The surface covered by the binder is a greasy helical patch bordered by polar loops, a positively charged helix and the chain's final strand. It belongs to the bacterial sulfur reduction protein DsrE, and the binder is an 84-residue minibinder. The structures and binding outcomes described here all come from a prediction model; none was measured in a laboratory.

Target sequence: MREYRVVLHINETERWQVALGNAVNLLKAVGDQAQVICLANGNAVISYENKETVAAMGELAGKGVVFQACRNSMRKMKENNKIAIDEQGLPDFVQVVPAGILALIEHQQAGYAYVKP

Starting binder sequence: SLAAMSAEDAAIYRAAMRELLRALEEAAENPSSGSERRRDRAYEDFARIMRERFGLDGRIGGWPNFRDFEPDDVILHLRRLLAS

In silico complex, binder last:
């Protein structure tokens, strides 16, 4: 049985639509053989307070897609007044990672293919 | 993959990490147009080494461009790798 492990790296808000579409298409193609992580850092974490985007993410999270937010990106976006929430205000399905680059490298070491849509 | 590196390639990779780390630390501690230009050059040099020696030329599972991440997080990551 083949498994498709992919980490989708999003660091700009405008790339989320493509990334979520990639996740949808992979799940349609291979079902539960897909293991998908969406890792956000930089400006991309701003989308975790956007209700429409979060609703789409939540549907995918219900299908097993993992969503992650870089803690340092959340802090910087809040300090710069680009986002109103802190990590405590993230949607329930979003996991916080202490540093996005570390989480990404650990995912690659665990066999996830790196894709930056 | 970097996981399958020869001893020679591992040495080249570690040297590139040391150069990038030095430039990032300098720019963080003493920000100026000069230290920022040296930091940007170090990012470019690191990316060139990764592309030319380690195959980041568009293959699936390519290595992340450290420039896409927060400089402070890259500094901590590089320190961790170089200390091991």
């Amino acid at each position: 049985m083949r498994e498709y492990r992919v980490v989708l790296h999003i660091n700009e808000t405008e790339r989320w639509q493509v990334a979520l579409g990639n996740a949808v298409n992979l799940l349609k193609a291979v079902g539960d053989q897909a293991q998908v992580i969406c890792l956000a850092n930089g400006n991309a974490v701003i989308s975790y307070e956007n209700k429409e985007t979060v609703a789409a993410m939540g549907e995918l999270a219900g299908k097993g897609v993992v969503f992650q937010a870089c803690r340092n990106s959340m802090r910087k976006m809040k300090e710069n007044n680009k986002i109103a929430i802190d990590e405590q205000g993230l949607p329930d399905f979003v996991q916080v990672v202490p540093a996005g680059i570390l989480a990404l490298i650990e995912h690659q070491q665990a066999g996830y293919a790196y894709v930056k849509p | 993959s970097l996981a399958a590196m020869s001893a020679e390639d591992a040495a080249i990779y570690r040297a590139a990490m040391r150069e990038l780390l030095r430039a990032l630390e300098e720019a963080a501690e003493n920000p100026s147009s000069g230290s920022e230009r040296r930091r940007d050059r170090a990012y470019e040099d690191f990316a060139r080494i990764m592309r030319e020696r380690f195959g980041l030329d568009g293959r699936i599972g390519g290595w992340p461009n450290f420039r896409d991440f927060e400089p402070d997080d890259v500094i901590l990551h590089l320190r961790r790798l170089l200390a091991s």

On the target, Ile101, Leu102, Leu104 and Ile105 form the greasy patch. Asn11 and Asn41 lie in the loops, Asn72 and Lys76 on the charged helix, and Tyr114, Val115 and Lys116 at the chain's end. The starting binder met this surface with a loop, residues 58 to 70, and the helix after it. Its Phe69 reached into the greasy patch, while its Asp68 paired with the target's Lys116.

## Step 1: loop positions 61 and 69, helix position 73

The replacements were p.Gly61Asp/p.Phe69Met/p.Asp73Asn. Gly61 shared a backbone-to-backbone hydrogen bond with the target's Tyr114. Phe69 touched His9, Asn41, Gly100, Ile101 and Leu104, and Asp73 hydrogen-bonded to Asn72. Together the changes were expected to hurt binding badly, and the starting design stayed the current lead. The model gave no dependable pose, so the new contacts cannot be read or the blame divided. Losing the aromatic ring at 69 may have contributed.

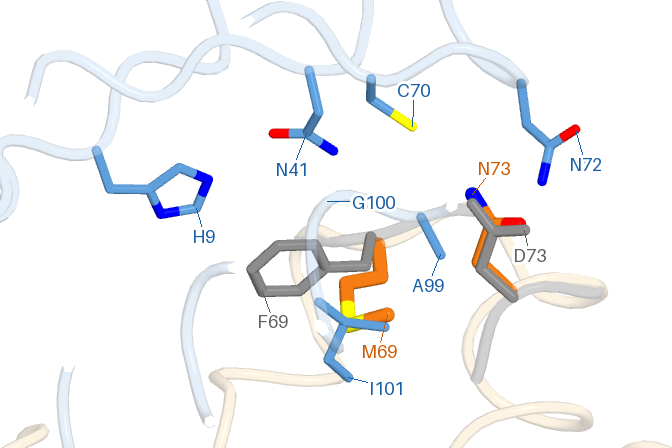
p.Phe69Met/p.Asp73Asn laid onto the earlier design's pose, with old side chains gray, new ones orange, and the target's His9, Asn41, Asn72 and Ile101 among the residues in blue. The close-ups each come from a single predicted structure, whose polar contacts are dashed; the description keeps to bonds found in a majority of the models.

## Step 2: helix position 72

The single replacement was p.Asp72Glu, at the start of the binder's last helix, where Asp72 only brushed the target's Lys76. Computed binding stayed about level, and the lead was unchanged. Glu72 formed salt bridges with Arg75 and Lys76, probably because its longer acidic side chain reaches further, but this brought no predicted gain.

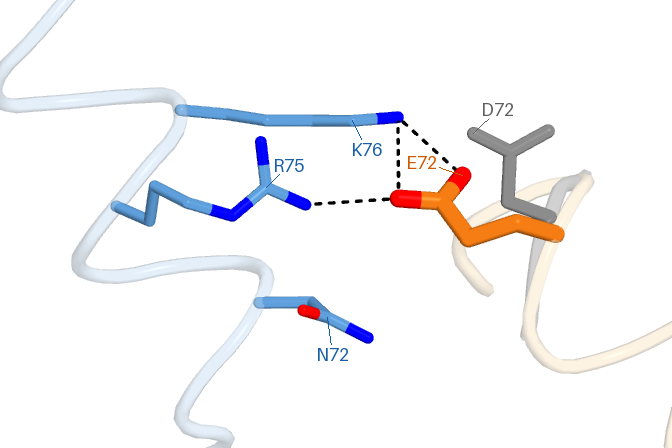
p.Asp72Glu beside the target's Asn72, Arg75 and Lys76.

## Step 3: positions 69 and 77

Here p.Phe69Tyr/p.His77Lys changed the loop's Phe69, with its broad contacts around Ile101 and Leu104, and the helix's His77, which rested on Ile101. The pair was predicted to impair binding severely, so neither was kept. Again no reliable pose emerged. A charged lysine facing greasy Ile101 is one plausible problem, but the tyrosine was not tested separately.

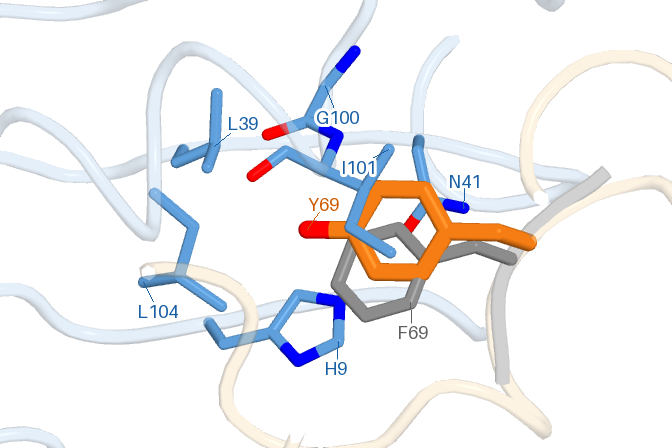
p.Phe69Tyr laid onto the earlier design's pose, near the target's His9, Asn41, Ile101 and Leu104.

## Step 4: loop position 63

The replacement was p.Trp63Pro. Trp63 sat in the binder's loop with its large ring against the target's Ile105. The proline variant outperformed its parent in silico and became the current lead. Pro63 made no lasting contact of its own, while the binder's Arg59 now lay against Lys116. The contacts alone do not explain the gain, though they suggest that the tryptophan was dispensable.

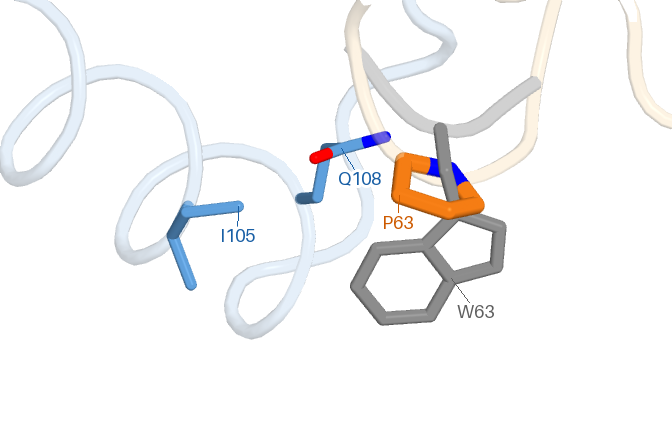
p.Trp63Pro near the target's Ile105 and Gln108.

## Step 5: positions 45 and 66

In p.Asp45Thr/p.Phe66Tyr, Asp45 lay on a helix without steady target contact, whereas Phe66, in the loop, pressed against Ile101. Computed binding barely moved, and the lead stood. Thr45 still touched nothing consistently, and Tyr66 kept the Ile101 contact, presumably because it retains the aromatic ring.

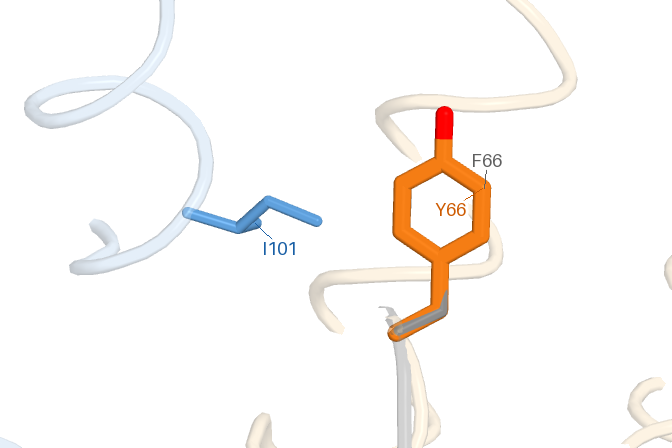
p.Phe66Tyr against the target's Ile101.

## Step 6: positions 59, 61 and 74

The set was p.Arg59Gln/p.Gly61Thr/p.Val74Pro. Arg59 lay along Lys116, with a backbone-to-backbone hydrogen bond there and side-chain hydrogen bonds to the backbone of Lys116 and Pro117. Gly61 held its backbone bond to Tyr114, and Val74, on the helix, grazed Ile101. The set was expected to hurt binding severely and was dropped. With no trustworthy pose, the three effects cannot be separated; the bulkier side chain at 61 may have been poorly tolerated.

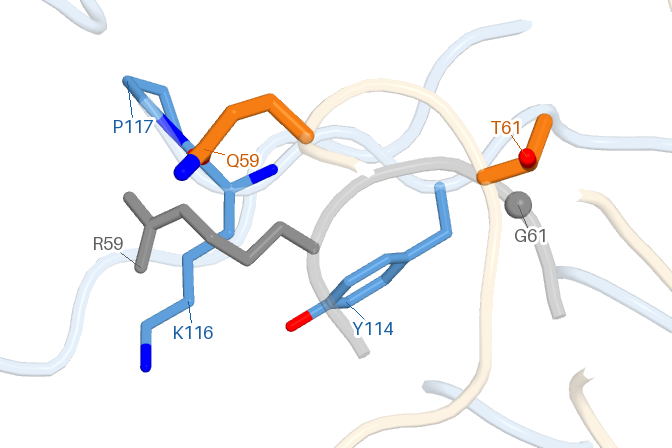
p.Arg59Gln/p.Gly61Thr near the target's Tyr114, Lys116 and Pro117.

## Step 7: positions 60 and 77

With p.Ile60Phe/p.His77Val, the loop's Ile60 had only skimmed Tyr114, and the helix's His77 had rested on Ile101. Binding was predicted to improve, and both replacements entered the current lead. Phe60 now covered Val115, and Val77 met both Ile101 and Leu102. Glu70 gained a salt bridge with Lys76, although Asp68 and Phe69 each gave up some contact. Nonpolar side chains meeting nonpolar neighbors may account for the gain, but the two changes were not separated.

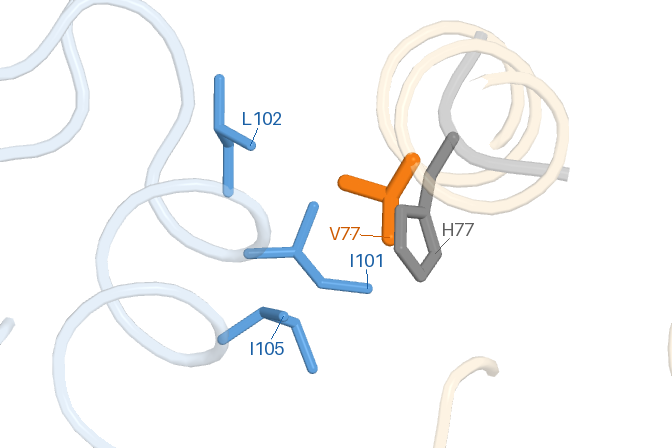
p.His77Val near the target's Ile101, Leu102 and Ile105.

## Step 8: positions 46, 66 and 70

The replacements were p.Phe46His/p.Phe66Tyr/p.Glu70Asp. Phe46, on a helix, had no steady target contact; Phe66 pressed against Ile101; and Glu70 held its salt bridge with Lys76. This combination outperformed its parent in silico, and all three changes were carried forward. His46 remained without contact, Tyr66 kept Ile101, and the shorter Asp70 merely grazed Lys76. Gly58 gained a backbone hydrogen bond to Tyr114 and Phe69 regained Gly100, while Pro64 lost Ile105. These mixed changes do not show which replacement helped.

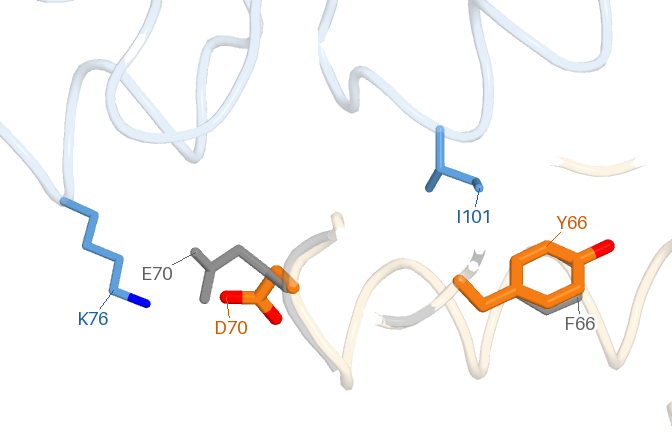
p.Phe66Tyr/p.Glu70Asp near the target's Ile101 and Lys76.

## Step 9: positions 59, 60 and 80

Next came p.Arg59His/p.Phe60Leu/p.Arg80His. Arg59 held Lys116 and Pro117 despite the like charges of nearby Arg15 and Lys116. Phe60 covered Val115, and Arg80, on the helix, lay against Leu102. Computed binding went down, and the lead was kept. His59 retained Lys116 but not the bond to Pro117, Leu60 still covered Val115, and His80 lost steady contact. The smaller side chains at 59 and 80 may reach less well, though the trio leaves the cause open.

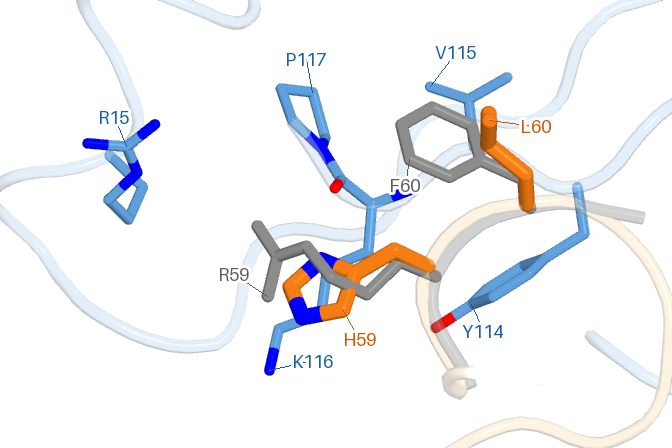
p.Arg59His/p.Phe60Leu near the target's Arg15, Val115, Lys116 and Pro117.

## Step 10: position 59 alone

The lone replacement, p.Arg59Glu, reversed the charge of the loop residue that held Lys116 and Pro117. It was predicted to impair binding severely and was not adopted. Glu59 shifted to Tyr114, and neighboring Gly58, Phe60 and Gly61 lost their contacts with Tyr114 or Val115. An acidic residue might seem suited to Lys116, so charge alone does not explain the result; losing arginine's hydrogen bonds is a likelier cause.

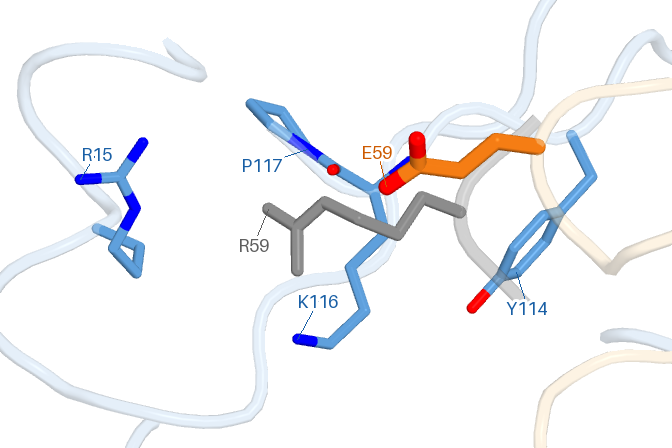
p.Arg59Glu near the target's Arg15, Tyr114, Lys116 and Pro117.

## Step 11: position 60 alone

Now p.Phe60Leu was tried by itself, at the loop position where Phe60 covered Val115. Predicted binding was essentially unchanged, and phenylalanine stayed in the lead. Leu60 kept the Val115 contact, which suggests that a greasy side chain matters more here than an aromatic one. It also makes this replacement an unlikely sole cause of the decline in step 9.

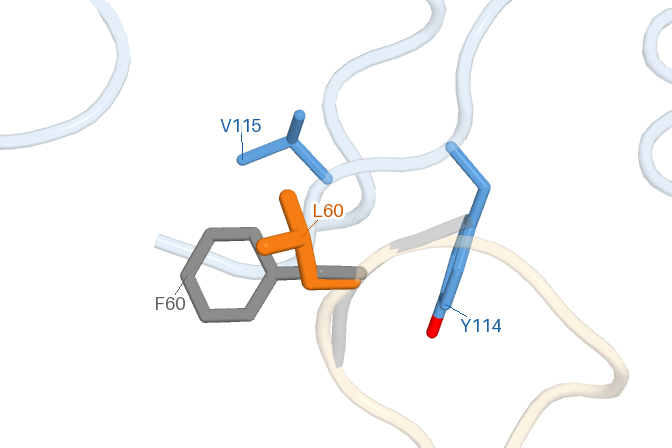
p.Phe60Leu near the target's Tyr114 and Val115.

## Step 12: positions 64 and 70

In p.Pro64Ser/p.Asp70Glu, Pro64 touched Leu104 and Tyr114 from the loop, and Asp70 grazed Lys76. The pair underperformed badly in silico and was set aside. Glu70 formed a salt bridge with Lys76, but Ser64 had no lasting contact, and Arg59 drew away from Lys116. Small, polar serine may be a poor substitute beside Leu104, although the pair does not isolate it.

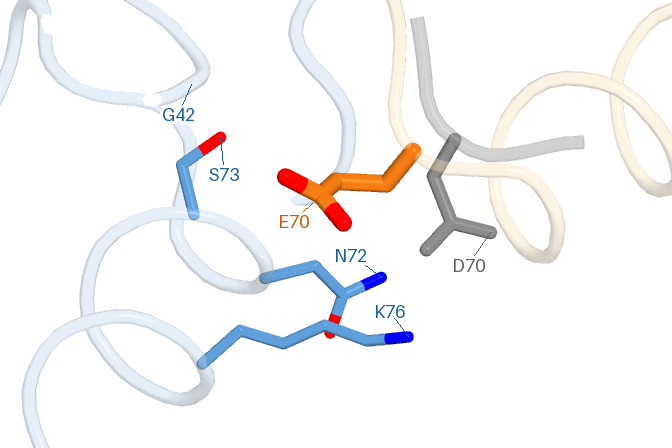
p.Asp70Glu near the target's Asn72, Ser73 and Lys76.

## Step 13: positions 60, 68 and 77

The set p.Phe60Asp/p.Asp68Gln/p.Val77Ile altered three contact residues. Phe60 covered Val115; Asp68 paired with Lys116 and bonded to Asn11 and Asn41; Val77 met Ile101 and Leu102. Binding was expected to suffer greatly, and the lead did not change. No pose could be trusted. Uncharged Gln68 cannot keep the salt bridge, and this may have contributed alongside the other changes.

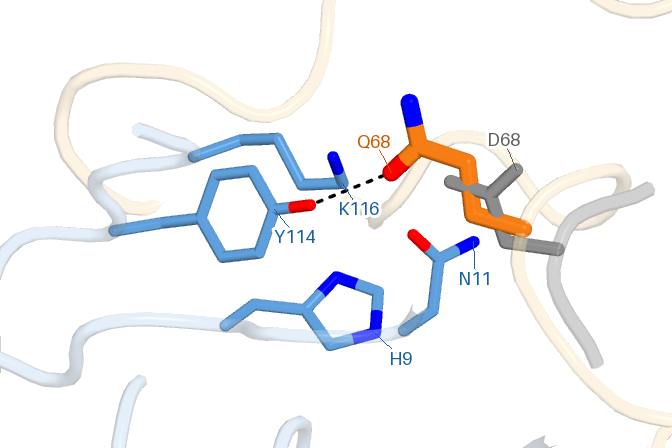
p.Asp68Gln near the target's His9, Asn11 and Lys116.

## Step 14: positions 62, 64 and 69

For p.Gly62Lys/p.Pro64Ala/p.Phe69Glu, the loop's Gly62 made a backbone hydrogen bond to Gln108, Pro64 touched Leu104 and Tyr114, and Phe69 filled its place around Ile101 and Leu104. The trio was predicted to impair binding severely, leaving the lead intact. The model reached no secure placement. A negative charge at 69, beside greasy residues, is one likely fault among three changes.

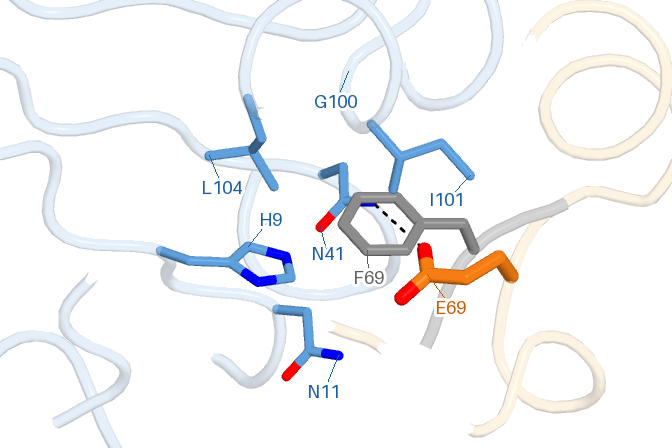
p.Phe69Glu near the target's His9, Asn41, Ile101 and Leu104.

## Step 15: position 62 alone

A single replacement, p.Gly62Ala, added one methyl group where Gly62's backbone bonded to Gln108. Computed binding went down sharply, and glycine was retained. Ala62 only skimmed Gln108, and Gly58 lost its bond to Tyr114. Even this small increase in size appears costly.

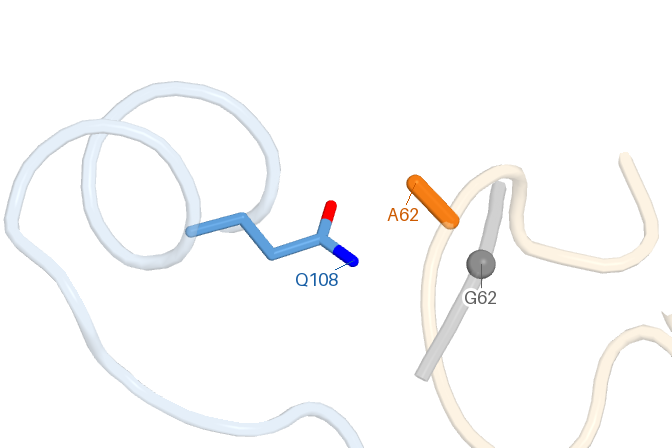
p.Gly62Ala beside the target's Gln108.

## Step 16: positions 59, 66 and 69

The replacements p.Arg59Asn/p.Tyr66Leu/p.Phe69Tyr fell on three loop residues: Arg59 at Lys116 and Pro117, Tyr66 against Ile101, and Phe69 among His9, Asn41, Gly100, Ile101 and Leu104. Together they were expected to hurt binding badly, so none was adopted. The pose was too uncertain to interpret. Asn59 is shorter than arginine and may not reach as far, but the other two changes could matter equally.

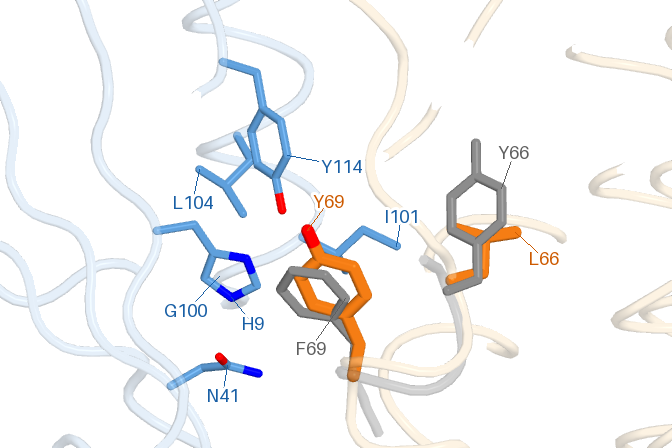
p.Tyr66Leu/p.Phe69Tyr near the target's His9, Asn41, Ile101 and Leu104.

## Step 17: positions 58, 59 and 64

In p.Gly58Ala/p.Arg59Asp/p.Pro64Ile, Gly58 made a backbone hydrogen bond to Tyr114, Arg59 held Lys116 and Pro117, and Pro64 touched Leu104 and Tyr114. The set underperformed severely in silico, and the lead remained in place. Ala58 and Asp59 had no steady contact, while Ile64 met Leu104 and Gln108. Asp72 gained a salt bridge with Lys76, but Phe60, Gly61 and Gly62 lost their holds. The loss of arginine's long, positive side chain probably contributed.

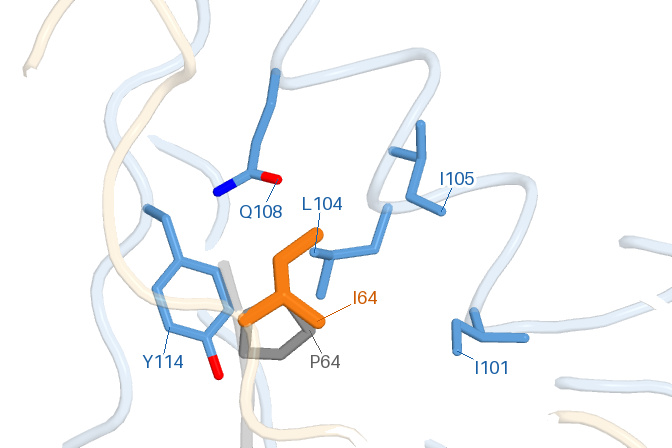
p.Pro64Ile near the target's Leu104, Ile105, Gln108 and Tyr114.

## Step 18: position 62 again

The replacement was p.Gly62Ser, at the glycine whose backbone bonded to Gln108. Predicted binding fell steeply, and the lead was left as it was. Ser62 only brushed Gln108, and Asp68 lost its contact with His9. As with alanine, the added side chain is probably too large for this position.

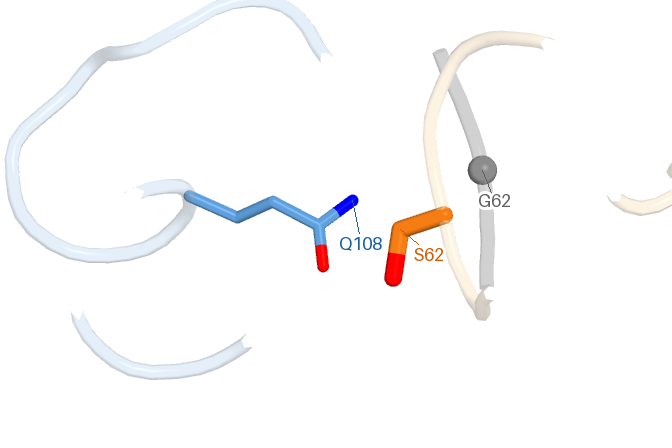
p.Gly62Ser beside the target's Gln108.

## The final design

The best design was the lead from step 8, carrying p.Phe46His/p.Ile60Phe/p.Trp63Pro/p.Phe66Tyr/p.Glu70Asp/p.His77Val. It is predicted to bind far better than the starting design, with a confident modelled interface.

Final binder sequence: SLAAMSAEDAAIYRAAMRELLRALEEAAENPSSGSERRRDRAYEDHARIMRERFGLDGRFGGPPNYRDFDPDDVILVLRRLLAS

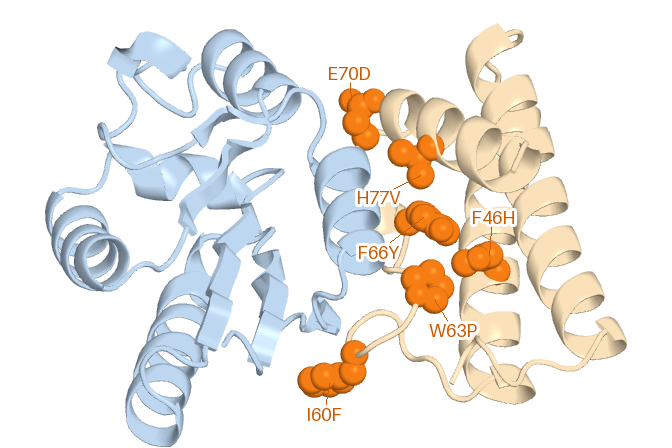
The whole final complex, with the target pale blue, the binder pale orange, and side chains that differ from the start shown as orange spheres.

## What this target wants from a binder

The predictions favor a loop that follows the target's final strand closely. Gly62 is the clearest requirement: alanine and serine each failed there alone, so even small side chains are best avoided. Arg59 also looks important. Glutamate alone was severely damaging, and every other substitute tried there came in a losing combination. Gly58 and Gly61 supply backbone bonds to Tyr114, but their replacements were never isolated.

Against the greasy patch, the predictions favor phenylalanine at 69; methionine, tyrosine and glutamate all appeared in losing sets, so their separate costs remain uncertain. Position 66 accepts phenylalanine or tyrosine, position 60 phenylalanine or leucine, and position 77 appears to suit valine. Proline is favored over tryptophan at 63. Keeping Pro64 and Arg80 is prudent, though neither was tested alone.

Near the polar edge, Asp68 offers a negative charge to Lys116 and hydrogen bonds to the asparagines, while Asp73 bonds to Asn72. Both are worth keeping, with the same caution about combined changes. Extra salt bridges to Lys76 are a weaker goal: gaining them at 72 brought no predicted benefit, and the best design had given one up at 70.